Target, a DUF2147 domain-containing protein from Fulvitalea axinellae: MRNFLSVFFVLFASVSFAGNPKSKGIAGQWDIKGQNYTAIYQMDAYRGKYYGRLIEYTQAGKTIKGGKEDYFISDVQKSKGGGFIGKFYTPDGKEHKFTLTWKSDTELEAKIDIGGKISVEQWTKRK

Starting antibody Fv, with heavy (HC) and light (LC) chains each numbered sequentially: VH: EVQLVESGGGLVQPGGSLRLSCAASGFSLSFLPMSWVRQAPGKGLEWVSVIRGFDRTLYADSVKGRFTISRHNSKNTLYLQMNSLRAEDTAVYYCARGYFGSNVWGQGTTVTVSS VL: DIVMTQSPSFLSASVGDRVTITCRASQGISSSSLAWYQQKPGKAPKLLIYAADILQSGVPSRFSGSGSGTEFTLTISSLQPEDFATYYCQQRDDDGRITFGQGTKLEIK

Computed backbone of the complex, before any changes:
Amino acid sequence: MRNFLSVFFVLFASVSFAGNPKSKGIAGQWDIKGQNYTAIYQMDAYRGKYYGRLIEYTQAGKTIKGGKEDYFISDVQKSKGGGFIGKFYTPDGKEHKFTLTWKSDTELEAKIDIGGKISVEQWTKRK
Amino acid sequence: EVQLVESGGGLVQPGGSLRLSCAASGFSLSFLPMSWVRQAPGKGLEWVSVIRGFDRTLYADSVKGRFTISRHNSKNTLYLQMNSLRAEDTAVYYCARGYFGSNVWGQGTTVTVSS
Amino acid sequence: DIVMTQSPSFLSASVGDRVTITCRASQGISSSSLAWYQQKPGKAPKLLIYAADILQSGVPSRFSGSGSGTEFTLTISSLQPEDFATYYCQQRDDDGRITFGQGTKLEIK
């Protein structure tokens, strides 16, 4: 009904762990768990920053596939706290603030500020 | 306010050259997929070119070898360099941005190729 | 190249009617790559639907999309006077090449 990529509902289930892996990059594929959807994102390193594209997105039993080089996460770079900050683009073309925080060596929590409302995703590194 | 504004259209003779500009505001066009789409008078939409991540480009067969898409990230501007222009290149030229579809469009700039 | 063929090319209908526009691809395409646009005279196109059936933000709920493989439809459930426009389908393949249908002009009686 609504734009599935612009409205990521949140299921908070993570437990905080100590530790920020030093110099750890985020390139590669990640399993994404949102409130009522799942996805797979590809994060690519380019000239000192990271850019993300959709591999697939599944909600209510329907899966859509991302196009090659259809980047919607941009300019992701390290922040002072050991996590990352960048930009998230919803399908309506709007830019949103985006942060990633390490929860473990293989898990990140993403926070996306959509019009003052925080949408949260859990990211798990794929093998 | 996300906006795209085209400029640089005009009247040009066959065989001539023209450079179109598309200024982006309210977002950074860097790394994002950006397209040129044209529409001849009374006709439908025709895709011309796209620039994507890693500045990879693709062109419609009708313009390949004659047109070059590029962007200048610090100026937040997309370009279309058009060489060896032909009468069939006469159209309104739009720039557009989008992932699953083009969700932001400019107002268009008119190119007329006529002797 | 993938050819997108729309049917009908012209359509005349009354306010309140249910209108269906069909787009046929010359070969099977992913539903994720299919979009619909509305264009009013003198204006740039406006994205209505992407991924075949997902409504773009700000588009009235009377618009819907469906289909898969080679056949896709745009439906307006109760036509309004402001729906006078030309409608285009579009596909984008895995390499990023784009093709549009030839358009369907919708006239309101």

All structures and binding effects described here were predicted by computation, and none was measured.

The first variant combined HC F54Y and Y99F. HC Phe54 had rested on target Tyr46 and Tyr71, and HC Tyr99 on target Asp70, Phe72 and Tyr89. Under this variant, interaction with the target was predicted to be favoured, and it became the parent, the design on which further mutations were made. HC Tyr54 kept target Tyr46, while HC Phe99 exchanged target Tyr89 for Pro91, a nonpolar neighbour that may suit a ring without a hydroxyl.

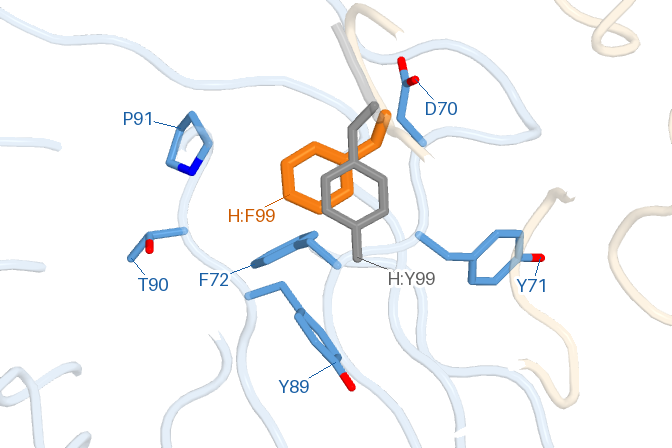
HC Y99F beside target Asp70, Phe72, Tyr89 and Pro91, with the old side chain gray, the new one orange and target residues blue. Dashes in these pictures mark polar contacts in a single prediction; the text follows the consensus of the predictions, so the two can differ.

LC R92Y and D95Y replaced an arginine salt-bridged to target Asp70 and an aspartate that grazed target Glu69. Compared with the parent, the pair was predicted to reduce affinity. LC Tyr95 lay against target Lys68, but LC Tyr92 scarcely reached target Asp70. The new packing probably did not repay the lost charge pair.

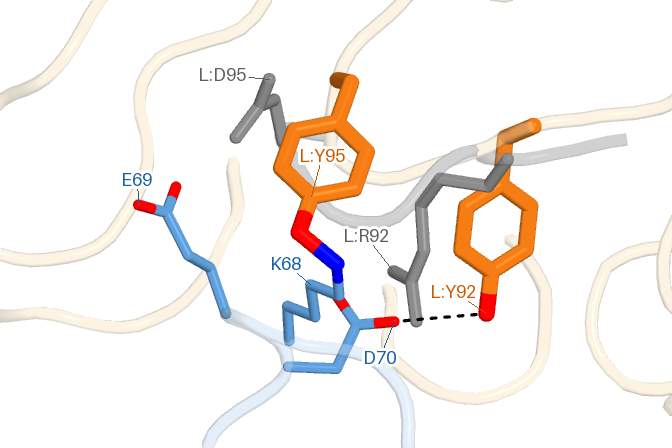
LC R92Y and D95Y with target Lys68, Glu69 and Asp70.

HC F31I and L32N changed a phenylalanine nestled among target Tyr46, Tyr51 and Tyr71, and a leucine touching that same Tyr71. Together they yielded a much looser predicted binder. HC Ile31 lost target Tyr46, and HC Asn32 only brushed target Tyr89. The tyrosine cluster may need a broad aromatic partner, although neither mutation was tested alone.

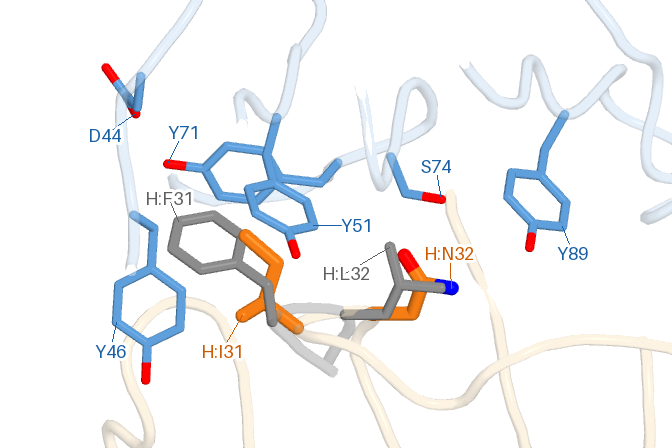
HC F31I and L32N with target Tyr46, Tyr51, Tyr71 and Tyr89.

HC F27V and D55A altered a ring lying on target Tyr89 and a carboxylate hydrogen-bonded to target Tyr46. Under this variant, the modelled interaction was strongly disfavoured. HC Val27 still met target Tyr89, but HC Ala55 had no lasting contact, and HC Arg97 let go of target Tyr89 and Gly93. Alanine's inability to keep the hydrogen bond probably contributed.

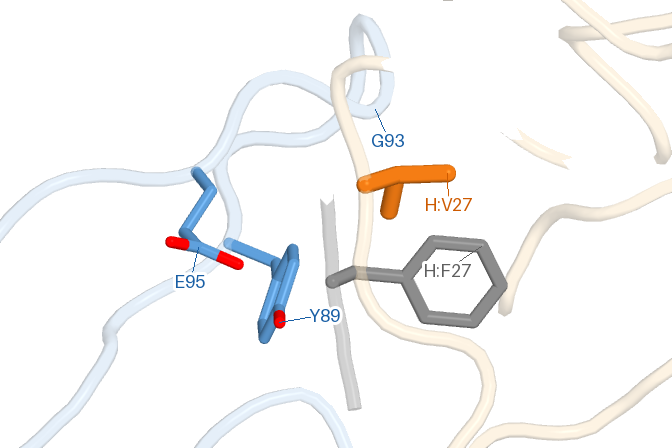
HC F27V near target Tyr89, Gly93 and Glu95.

HC F99P and F100Y replaced adjacent rings, the first contacting target Asp70, Phe72 and Pro91, the second target Leu54 and Ile64. They were predicted to roughly preserve affinity, and the parent was retained. HC Pro99 sat against target Asp70, Tyr71 and Phe72. HC Tyr100 moved to target Phe72, Thr90 and Pro91 and hydrogen-bonded to the target Tyr89 backbone. The gains apparently balanced the hydrophobic contacts left behind.

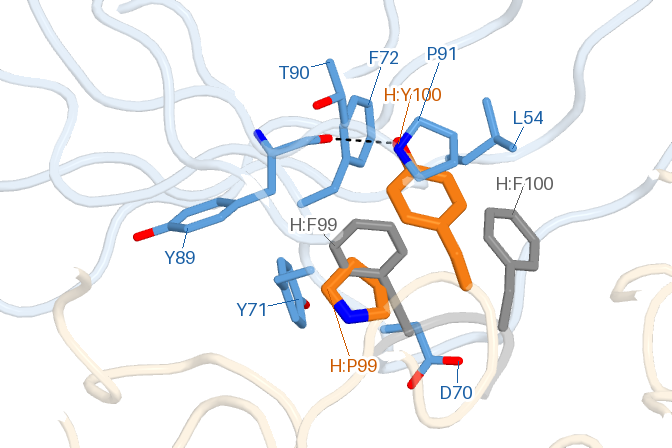
HC F99P and F100Y among target Leu54, Asp70, Phe72, Tyr89 and Pro91.

HC L32T and N103S were combined with LC D53W. The old residues had, respectively, touched target Tyr71, hydrogen-bonded to the target Pro91 backbone and salt-bridged to target Lys62. The mutations yielded a tighter predicted binder, which became the parent. HC Thr32 kept target Tyr71, while HC Ser103 bonded to the backbone of target Pro91 and Gly93 and touched Asp92 between them. LC Trp53 covered target Lys62 and Ile64, and the HC Ser28 backbone gained bonds to target Tyr89 and Glu95. Both the serine's fit against the loop and the indole's broad nonpolar face may have helped.

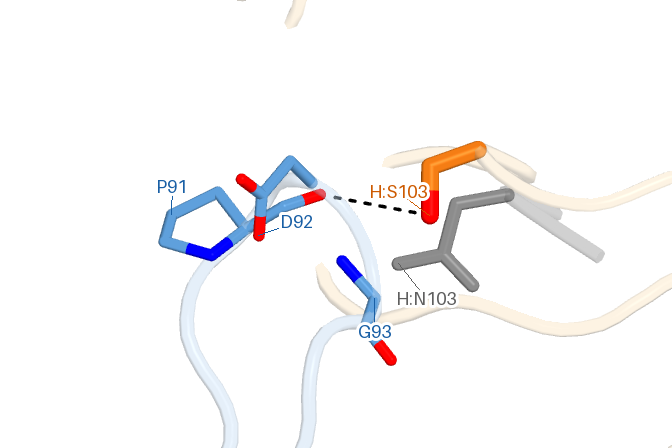
HC N103S beside target Pro91, Asp92 and Gly93.

HC Y54M and LC Y50V exchanged two tyrosines. In this parent, the first lay on target Tyr46 and hydrogen-bonded to target Asp44, and the second, a framework residue, leaned on target Pro91. Interaction was computed to be strongly disfavoured. The binder shifted, HC Met54 kept the packing without the hydrogen bond, and LC Val50 made no stable contact. Valine was probably too short to replace a ring against proline.

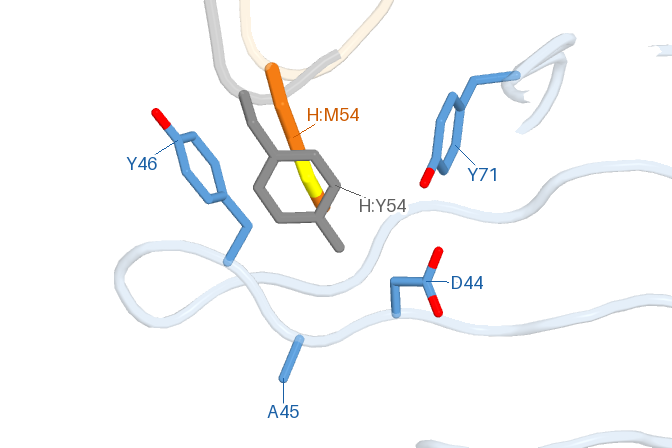
HC Y54M with target Asp44, Tyr46 and Tyr71.

HC R97Q and F99L came with LC S32A. HC Arg97 had contacted target Tyr89, HC Phe99 had met target Phe72, Thr90 and Pro91, and LC Ser32 had bonded to the target Lys65 backbone. Relative to the parent, predicted affinity fell. HC Gln97 merely skimmed target Gly93, HC Leu99 touched target Asp70 and Phe72, and LC Ala32 touched target Ile64. Thinner packing along target Tyr89 to Pro91, or the missing serine hydroxyl, could explain the decline.

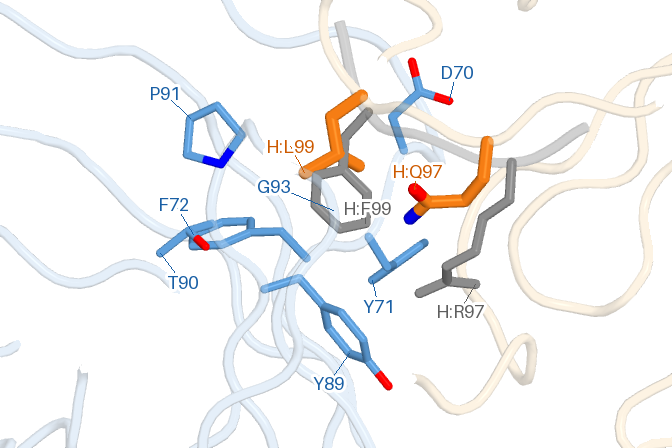
HC R97Q and F99L with target Asp70, Phe72, Tyr89, Pro91 and Gly93.

HC P33A and Y54F changed a proline at the edge of target Glu69 and the tyrosine engaging target Asp44 and Tyr46. The result was a looser binder in the model. HC Ala33 grazed target Asp70, while HC Phe54 contacted target Asp44, Tyr46 and Tyr71 without a hydrogen bond. Losing either the hydroxyl or proline's restraint on the loop may have mattered.

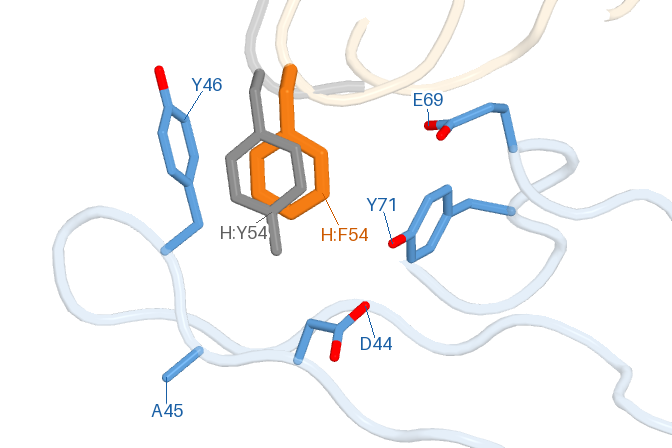
HC Y54F beside target Asp44, Tyr46 and Tyr71.

HC S28K and S103F enlarged two serines. The first had bonded through its backbone to target Tyr89 and Glu95, the second to the backbone of target Pro91 and Gly93. Under this variant, interaction was predicted to be heavily disfavoured. HC Lys28 hardly reached target Asp75 and Tyr89, and HC Phe103 found no steady partner, suggesting that these sites suit small polar residues.

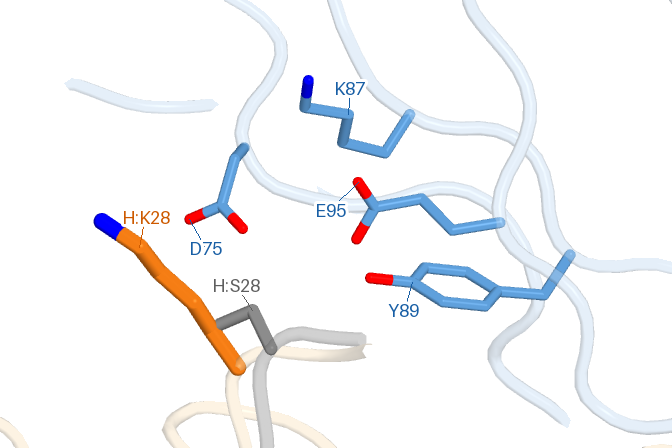
HC S28K near target Asp75, Lys87, Tyr89 and Glu95.

HC F27L and G53S replaced a phenylalanine now resting on target Glu95 and a glycine just within reach of target Glu69. They were predicted to enhance affinity, and this variant became the parent. HC Leu27 settled on target Tyr89. HC Ser53 touched target Tyr71 and bonded to target Glu69 through both backbone and hydroxyl, plausibly anchoring its loop. HC Ser28 and Asp55 gained bonds to target Asp75 and Tyr46 respectively, though others disappeared, including that from HC Tyr54 to target Asp44.

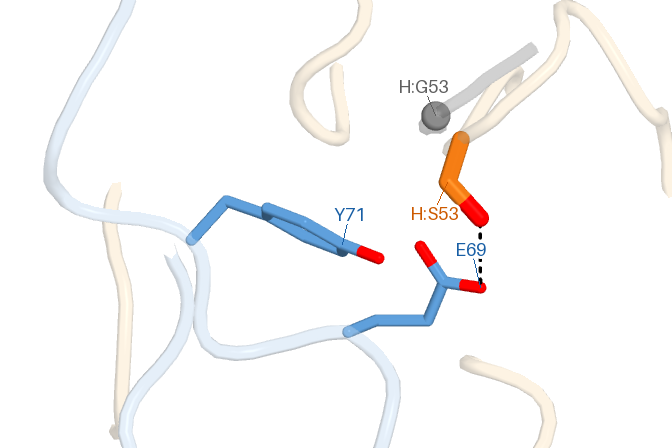
HC G53S with target Glu69 and Tyr71.

HC S53Q and Y54F altered that serine at target Glu69 and Tyr71, along with the tyrosine on target Tyr46. Applied to the parent, they yielded a far looser predicted binder. HC Gln53 bonded to the target Tyr71 backbone, and HC Phe54 met target Tyr46, Tyr51 and Tyr71, but the binder moved and HC Ser28 lost its hydrogen bonds. Glutamine may have been too long to reproduce the serine's hold on target Glu69.

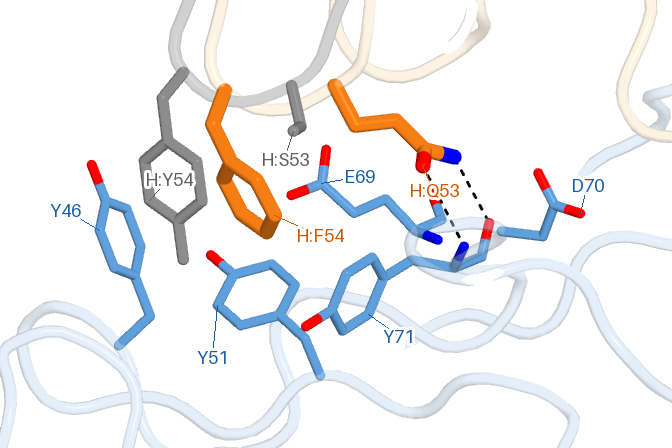
HC S53Q and Y54F with target Tyr46, Tyr51, Glu69 and Tyr71, the parent overlaid on the variant's pose.

HC D55G and LC D95Y removed two aspartates. The first had hydrogen-bonded to target Tyr46 and salt-bridged to target Arg47, whereas the second had only brushed target Glu69. The computed interaction was strongly disfavoured. HC Gly55 held no contact, LC Tyr95 grazed target Lys68, and the binder changed position. Loss of the HC carboxylate was a likely cause, perhaps compounded by glycine's flexibility.

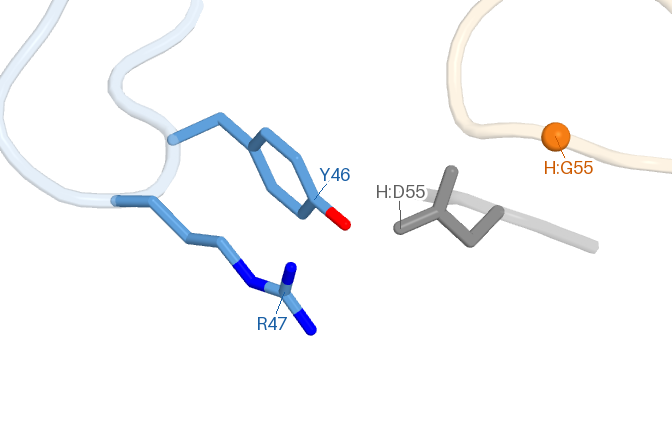
HC D55G beside target Tyr46 and Arg47.

HC R52D and LC R92H replaced one arginine lying against target Glu69 and another paired with target Asp70. Compared with the parent, they were predicted to reduce affinity sharply. The variant could not be placed reliably, so its contacts were unknown. Removing positive charge and adding a carboxylate probably suited this acidic loop poorly.

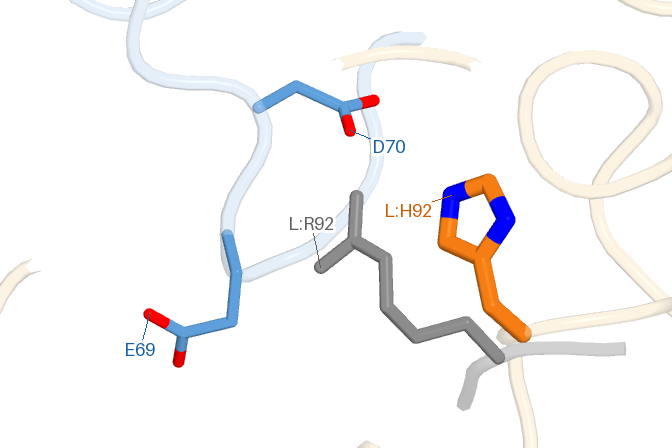
LC R92H with target Glu69 and Asp70.

HC G26F, D55I and F100G were made together. HC Gly26 had skirted target Glu95, and HC Asp55 had engaged target Tyr46 and Arg47. HC Phe100 had covered target Leu54, Ile64 and Asp70, its backbone bonding to that aspartate. The mutations yielded a much looser predicted binder. With no dependable pose, the cause remained uncertain, though both a salt-bridging group and a hydrophobic ring had been removed.

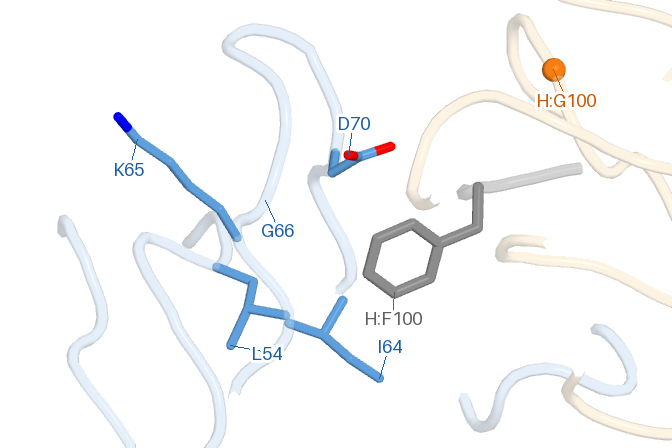
HC F100G near target Leu54, Ile64 and Asp70, the variant overlaid on the parent's pose.

The best design carried HC F27L, L32T, G53S, F54Y, Y99F and N103S with LC D53W. It was predicted to bind far better than the starting antibody, through a confidently modelled interface.

Its sequence: VH: EVQLVESGGGLVQPGGSLRLSCAASGLSLSFTPMSWVRQAPGKGLEWVSVIRSYDRTLYADSVKGRFTISRHNSKNTLYLQMNSLRAEDTAVYYCARGFFGSSVWGQGTTVTVSS VL: DIVMTQSPSFLSASVGDRVTITCRASQGISSSSLAWYQQKPGKAPKLLIYAAWILQSGVPSRFSGSGSGTEFTLTISSLQPEDFATYYCQQRDDDGRITFGQGTKLEIK

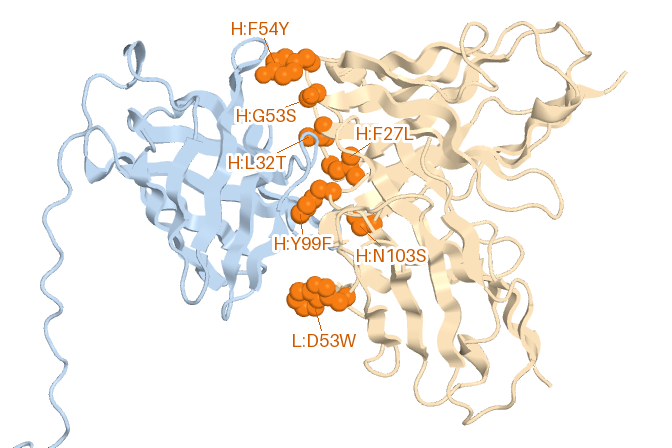
The final complex, with the target pale blue, the binder pale orange and side chains differing from the start as orange spheres.

Because mutations always came in groups, preferences at single positions were inferred. The predictions favoured aromatic residues at HC 31 and 54 against the target's Tyr46, Tyr51 and Tyr71 cluster, with tyrosine preferred at HC 54. Rings also served at HC 99 and LC 50 around target Pro91, and at HC 100 and LC 53 around target Ile64, although proline and tyrosine together were tolerated at HC 99 and 100. Leucine at HC 27 and threonine at HC 32 sufficed against target Tyr89 and Tyr71.

Among polar contacts, the predictions favoured arginines at HC 52 and LC 92 facing target Glu69 and Asp70, aspartate at HC 55 facing target Tyr46 and Arg47, and small serines at HC 28, 53 and 103. They disfavoured variants that enlarged those serines, removed those charges, or replaced the rings at HC 31, HC 54 or LC 50 with aliphatic side chains.